The binder covers a patch of helices and loops on a TfoX/Sxy family protein from a Thermoleophilia bacterium, where exposed tryptophans and aliphatic side chains lie among polar and charged ones. The binder itself is a helical minibinder of 93 residues.

Target sequence: MSPGTGAPEGMRNIGPTTAKWLTEVGIDSPERLRRVGAAEAYRMIKAWRPWDVTLILLWALEGAINDIDWIDVSPERRLELRREVDEVEPD

Starting design: MEGLSERERRRIIRALIRILRVLLRQFRRARRARDPERMDAVADGISDALYLAKRAAATRRDRRLVQELYDIAGNQSEDAPDEMERVLDRLEQ

Predicted starting complex, target first:
Amino acid sequence: MSPGTGAPEGMRNIGPTTAKWLTEVGIDSPERLRRVGAAEAYRMIKAWRPWDVTLILLWALEGAINDIDWIDVSPERRLELRREVDEVEPD
Amino acid sequence: MEGLSERERRRIIRALIRILRVLLRQFRRARRARDPERMDAVADGISDALYLAKRAAATRRDRRLVQELYDIAGNQSEDAPDEMERVLDRLEQ
């Protein structure tokens, strides 16, 4: 198994790039991603890679947790996630 | 998209293609400028346009190509903007 491919394996929306990023921040399983949540996982990755990461990652992580395509994360849910990201700070 | 003909939906798709090309250009500019806030604002716009494109697509071909677009966008690949533009070319045909 190559680097970054094992976590979180088989999750929807999670390609090799996103899997690598999740592993780099210590989120190495689907259960851990669900426990951390999409907003916090996005913030952890964004802090490490601010020029590589966009809001589409946030939608992708949410969809992965709920087993839906990221494009099907509703506009209302996207606004809620944006608020969570803005409210959850590293400190 | 209730009540819209296939012809009207195709017109919407063509408008969304134009919008997506502009947004992809703005995304590349923001990335070159290392401006993550603008990158996010543009990505949000891309997400909205793709959401509408999914709802507007009426034919099997259009639905398949729109699926390719948002799959590419979700993968976070550095090459995603170039790949999406190639799919937009196919969708426009």

Every structure and binding outcome here comes from computation, not experiment. Each round makes one edit to the running best, initially the starting design, and is judged against it.

## Round 1: K54Y

What happens when K54Y puts an aromatic ring on the binder's second helix?

Result: Computed binding goes down. Lys54 forms a salt bridge with the target's Asp72, whereas tyrosine rests against Ile71. Elsewhere, binder Asp44 leaves target Leu55, and binder Asp48 loses its salt bridge to Arg78. The new packing apparently does not compensate.

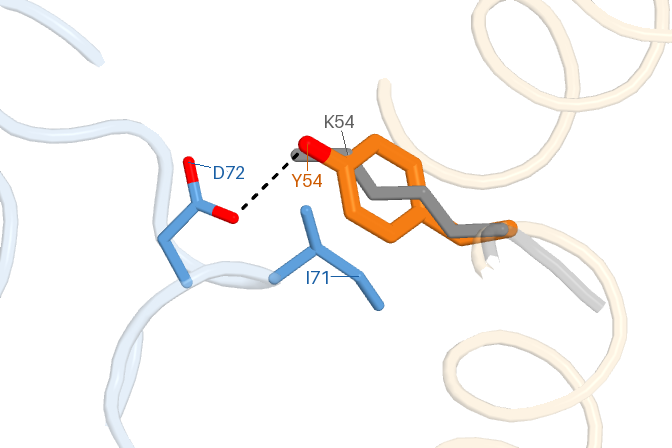
K54Y beside target Ile71 and Asp72, with the old side chain gray, the new one orange and target residues blue. Dashes in these pictures mark polar contacts in a single prediction; only those that persist from model to model count as bonds in the text.

## Round 2: K54T

How does a short polar side chain, K54T, fare here?

Result: Predicted affinity is about the same, and Lys54 stays. Threonine also gives up the Asp72 salt bridge and only grazes target Ile71, so that bridge is not indispensable. A new hydrogen bond from binder Tyr70 to target Asp69 may offset the loss.

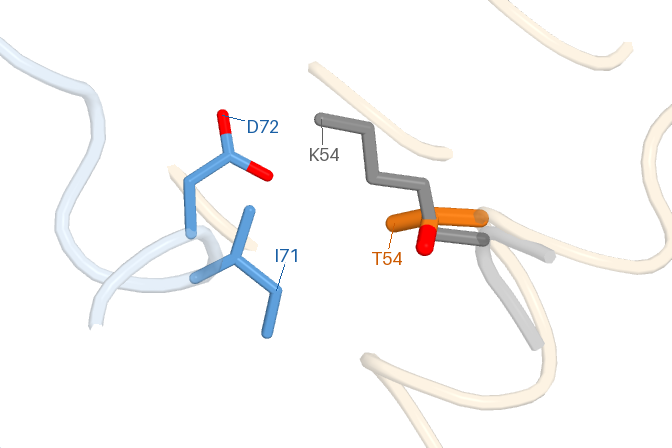
K54T with target Ile71 and Asp72.

## Round 3: K54A

And if K54A trims the side chain to a methyl group?

Result: The edit is predicted to destabilize the complex. Alanine makes no lasting target contact. Like tyrosine, it loses the salt bridge without gaining the hydrogen bond seen in round 2, which may explain the difference.

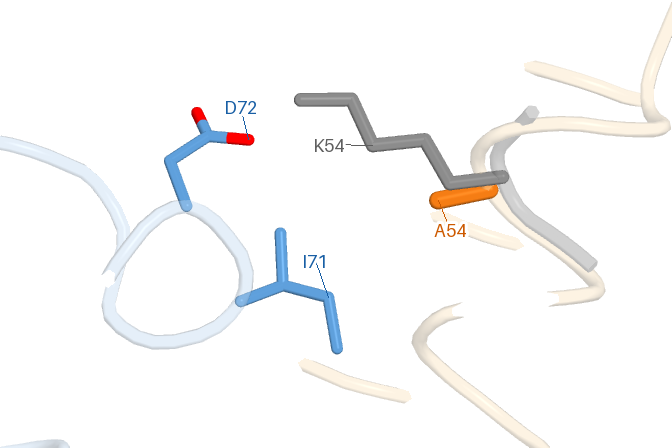
K54A with target Ile71 and Asp72.

## Round 4: F27H

What does F27H do on the binder's first helix?

Result: Computed binding holds steady, and the edit is not kept. Phe27 packs against target Thr54, which the smaller, more polar histidine hardly reaches. This contact seems to contribute little.

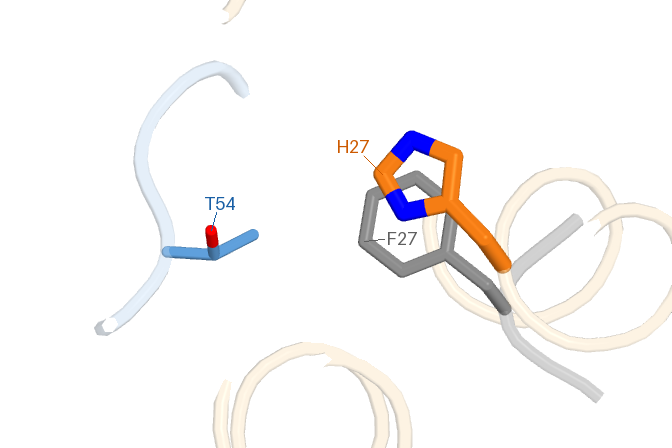
F27H with target Thr54.

## Round 5: Q93R

Does Q93R, at the binder's C-terminus, make a difference?

Result: Predicted affinity is essentially unchanged, so Gln93 remains. Neither side chain has a steady contact with the target, leaving the added charge without a partner there.

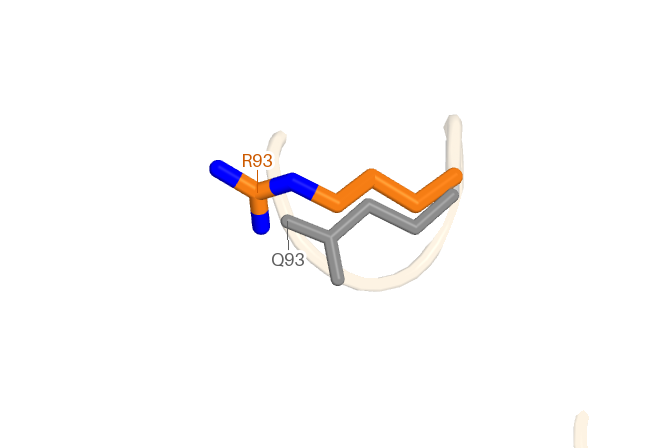
Q93R, with no target residue near enough to be drawn.

## Round 6: Y70L

What follows when Y70L swaps aromatic for aliphatic on the third helix?

Result: Computed binding goes up, and this becomes the running best. Binder Tyr70 lies against the target's Asp69, Trp70 and Ile71. Leucine drops the Asp69 contact but keeps the other packing and the backbone hydrogen bond to Trp70. A compact nonpolar side chain may fit better, though the contacts alone do not explain the gain: binder Asp44, Ser47 and Asp48 also lose interactions.

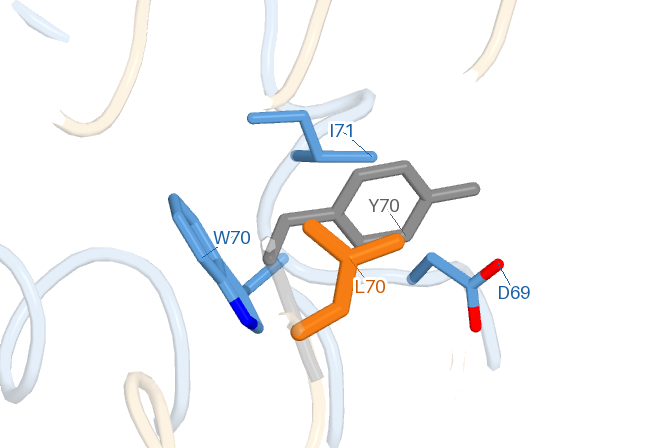
Y70L with target Asp69, Trp70 and Ile71.

## Round 7: D44E

Does one extra methylene on the second helix, D44E, matter?

Result: Predicted affinity is higher, and the edit joins Y70L in the running best. Asp44 by now scarcely reaches target Arg82. Glutamate forms a salt bridge with it and packs on Leu55, probably because the longer chain carries the same charge farther. Binder Ala73 also regains contact with target Trp70.

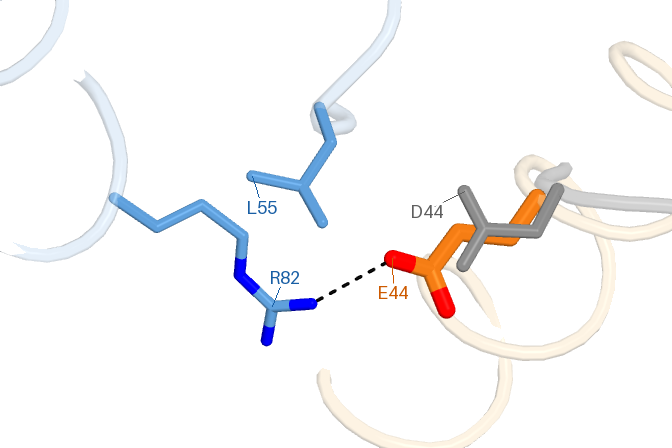
D44E with target Leu55 and Arg82.

## Round 8: M39F

How does M39F fare, earlier on the same helix?

Result: Computed binding goes down. Met39 packs on the target's Trp51 and Thr54. Phenylalanine keeps both and adds Asp52, but binder Asp40 loses touch with Thr54. A rigid ring beside a charged residue may suit this loop less than flexible methionine does.

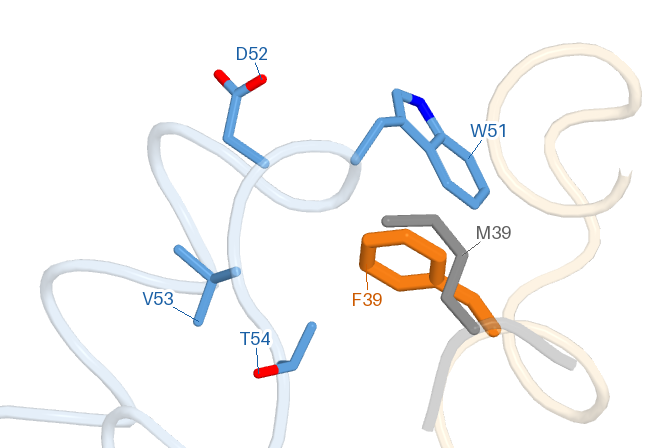
M39F with target Trp51, Asp52, Val53 and Thr54.

## Round 9: G74F

What if G74F adds a ring to the third helix?

Result: The edit is predicted to destabilize the complex severely. Gly74 lightly touches the target's Asn13, Thr18, Ile56, Ala60 and Trp70. Phenylalanine presses on Asn13, Ile14, Gly15, Ala60 and Trp70, while binder Ser47 and Leu50 lose their packing on Trp70. The ring probably wedges apart closely fitting surfaces.

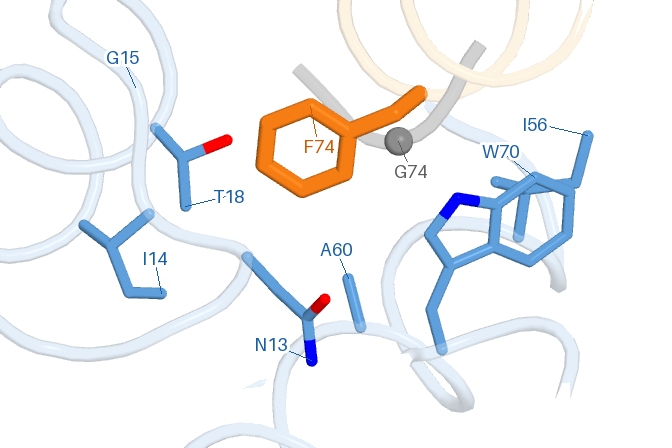
G74F with target Asn13, Ile14, Gly15, Thr18, Ile56, Ala60 and Trp70.

## Round 10: M39L

What does a branched aliphatic side chain, M39L, do?

Result: Predicted affinity barely moves, and Met39 stays. Leucine holds target Trp51 but not Thr54. Binder Asp40 loses Thr54 too, as in round 8, so that loss alone is unlikely to explain phenylalanine's penalty; size or shape is more plausible.

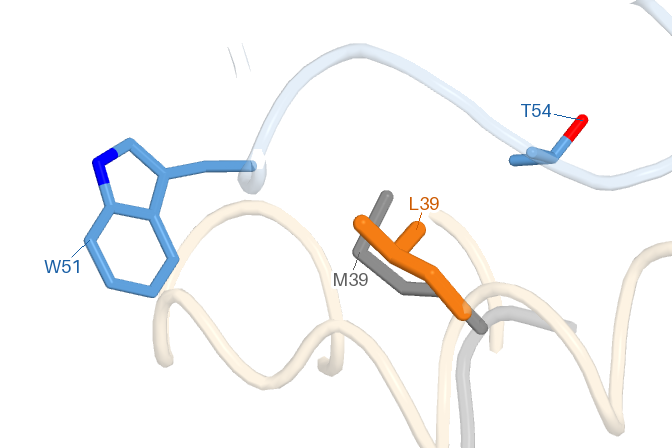
M39L with target Trp51 and Thr54.

## Round 11: S47P

What comes of S47P, within the second helix?

Result: Computed binding goes down sharply. Ser47 packs on target Trp70 and hydrogen-bonds to Arg78. Proline loses that bond while touching Ile56, Trp59 and Trp70. Lacking a backbone NH, it likely distorts the helix, consistent with binder Met39 and Asp40 leaving target Thr54, and Ala43 leaving Ile56.

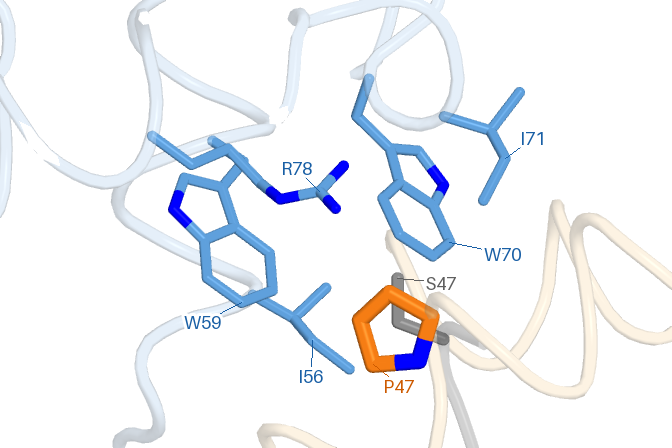
S47P with target Ile56, Trp59, Trp70, Ile71 and Arg78.

## Round 12: L50M

How does L50M play out, one turn along?

Result: The edit is predicted to leave the complex about as stable, and is set aside. Both side chains pack on target Trp70, whose ring seems to accept either nonpolar partner.

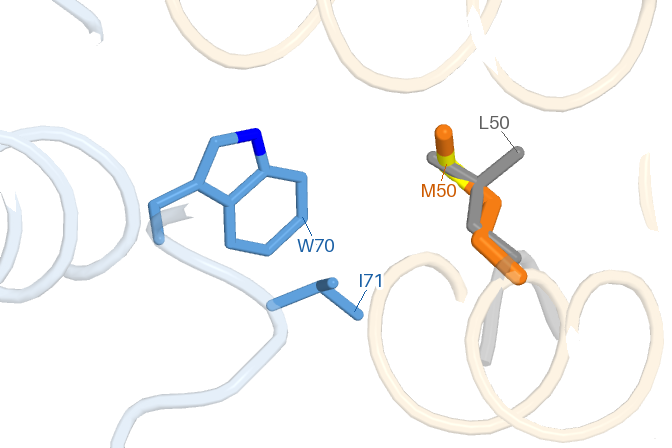
L50M with target Trp70 and Ile71.

## Round 13: Q67K

What does a positive charge from Q67K do on the third helix?

Result: Computed binding stays level, so Gln67 remains. Glutamine brushes target Asp69, but lysine makes no steady contact despite the opposite charges. Binder Asp40 loses its salt bridge to target Lys46 at no evident cost.

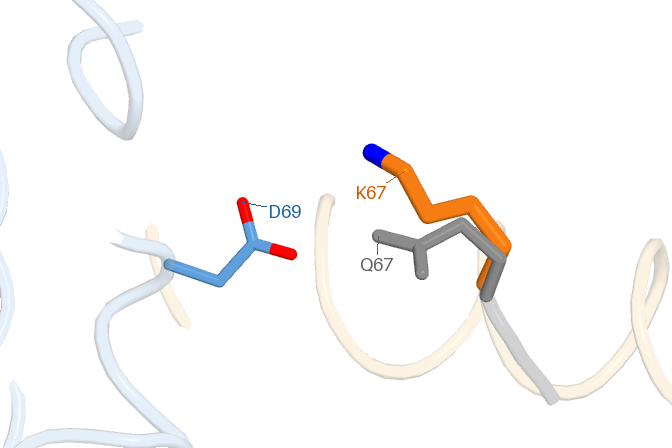
Q67K with target Asp69.

## Round 14: A73Y

What happens when A73Y enlarges a side chain on that helix?

Result: Predicted affinity is much the same, and Ala73 stays. Tyrosine keeps alanine's packing on target Trp70 and adds Ile56, while binder Asp40 loses its bridge to Lys46. There appears to be room here, but no net reward for filling it.

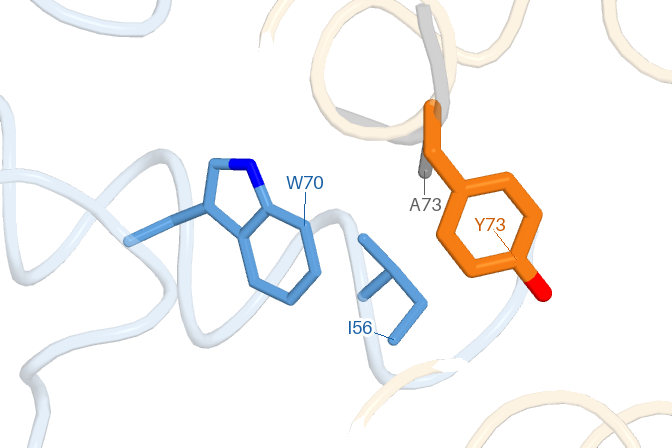
A73Y with target Ile56 and Trp70.

## Round 15: R31Q

Does removing a charge from the first helix, R31Q, matter?

Result: Computed binding shows no clear change, and Arg31 is retained. Arginine only skims target Trp51 and glutamine has no stable contact, so there seems little to lose.

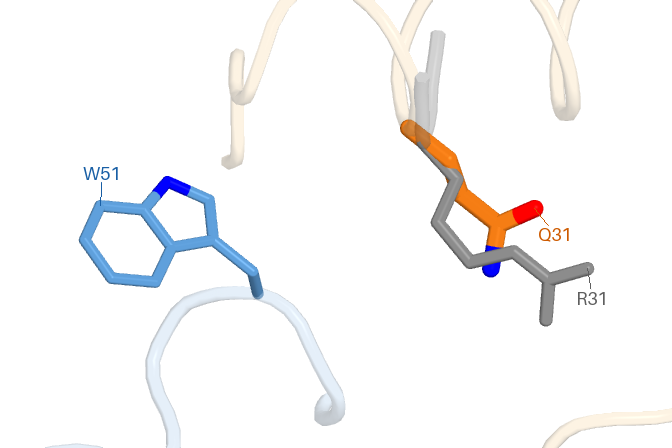
R31Q with target Trp51.

## Round 16: N75D

What if N75D turns an amide on the third helix into an acid?

Result: The edit is predicted to stabilize the complex and enters the running best. Asn75 packs on target Gly15 and makes a backbone hydrogen bond to Thr18. Aspartate keeps these, packs on Thr17, and hydrogen-bonds to the backbone of Gly15, Thr17 and Thr18 and to the threonine side chains. A target helix begins here, and its free NH groups likely welcome a carboxylate. Binder Lys54 also gains a salt bridge to target Asp69.

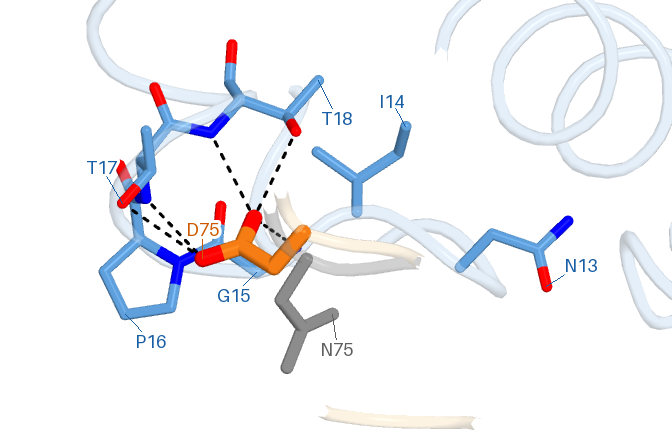
N75D with target Asn13, Ile14, Gly15, Pro16, Thr17 and Thr18.

## Round 17: D75P

How does proline, D75P, fare in the same place?

Result: Predicted affinity is far lower, and Asp75 stays. Proline retains only the packing on target Gly15 and the backbone bond to Thr18. The side-chain hydrogen bonds vanish, which probably explains much of the drop, and the ring may also strain the binder's helix.

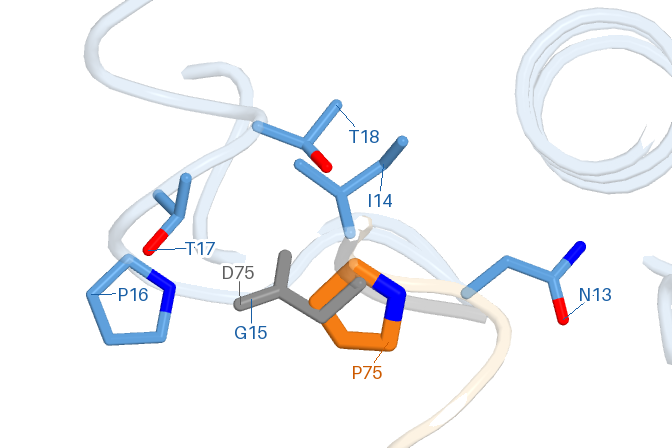
D75P with target Asn13, Ile14, Gly15, Pro16, Thr17 and Thr18.

## What this target wants

The best design combines Y70L, D44E and N75D. Its predicted affinity is far higher than the starting design's, and its interface is modelled with confidence.

Final design: MEGLSERERRRIIRALIRILRVLLRQFRRARRARDPERMDAVAEGISDALYLAKRAAATRRDRRLVQELLDIAGDQSEDAPDEMERVLDRLEQ

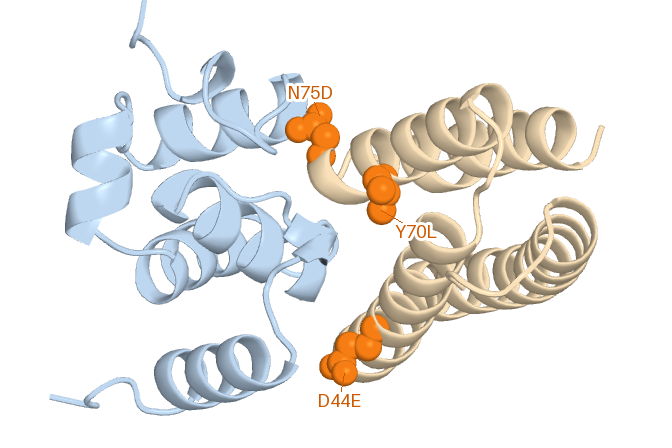
The whole final complex, with the target pale blue, the binder pale orange and side chains that differ from the start as orange spheres.

The predictions favor aspartate at binder position 75, facing the target's Gly15, Thr17 and Thr18, and glutamate at 44, long enough to reach Arg82. Around the target's Trp70 they favor leucine at binder position 70, leucine or methionine at 50, and serine at 47. Lysine at 54 pairs with target Asp69 and Asp72, although threonine did about as well when tried. Methionine or leucine at 39 suits the target's Trp51 loop. Binder Asp40, Ala43, Tyr51 and Gln76 also line the interface but are untested, while the edits at 27, 31, 67, 73 and 93 change little.

Above all, the predictions disfavor bulk in place of binder Gly74 and proline at 47 or 75. Phenylalanine at 39 and tyrosine or alanine at 54 carry smaller penalties. On this surface, matching a side chain's reach and charge to its partner appears to count for more than adding size.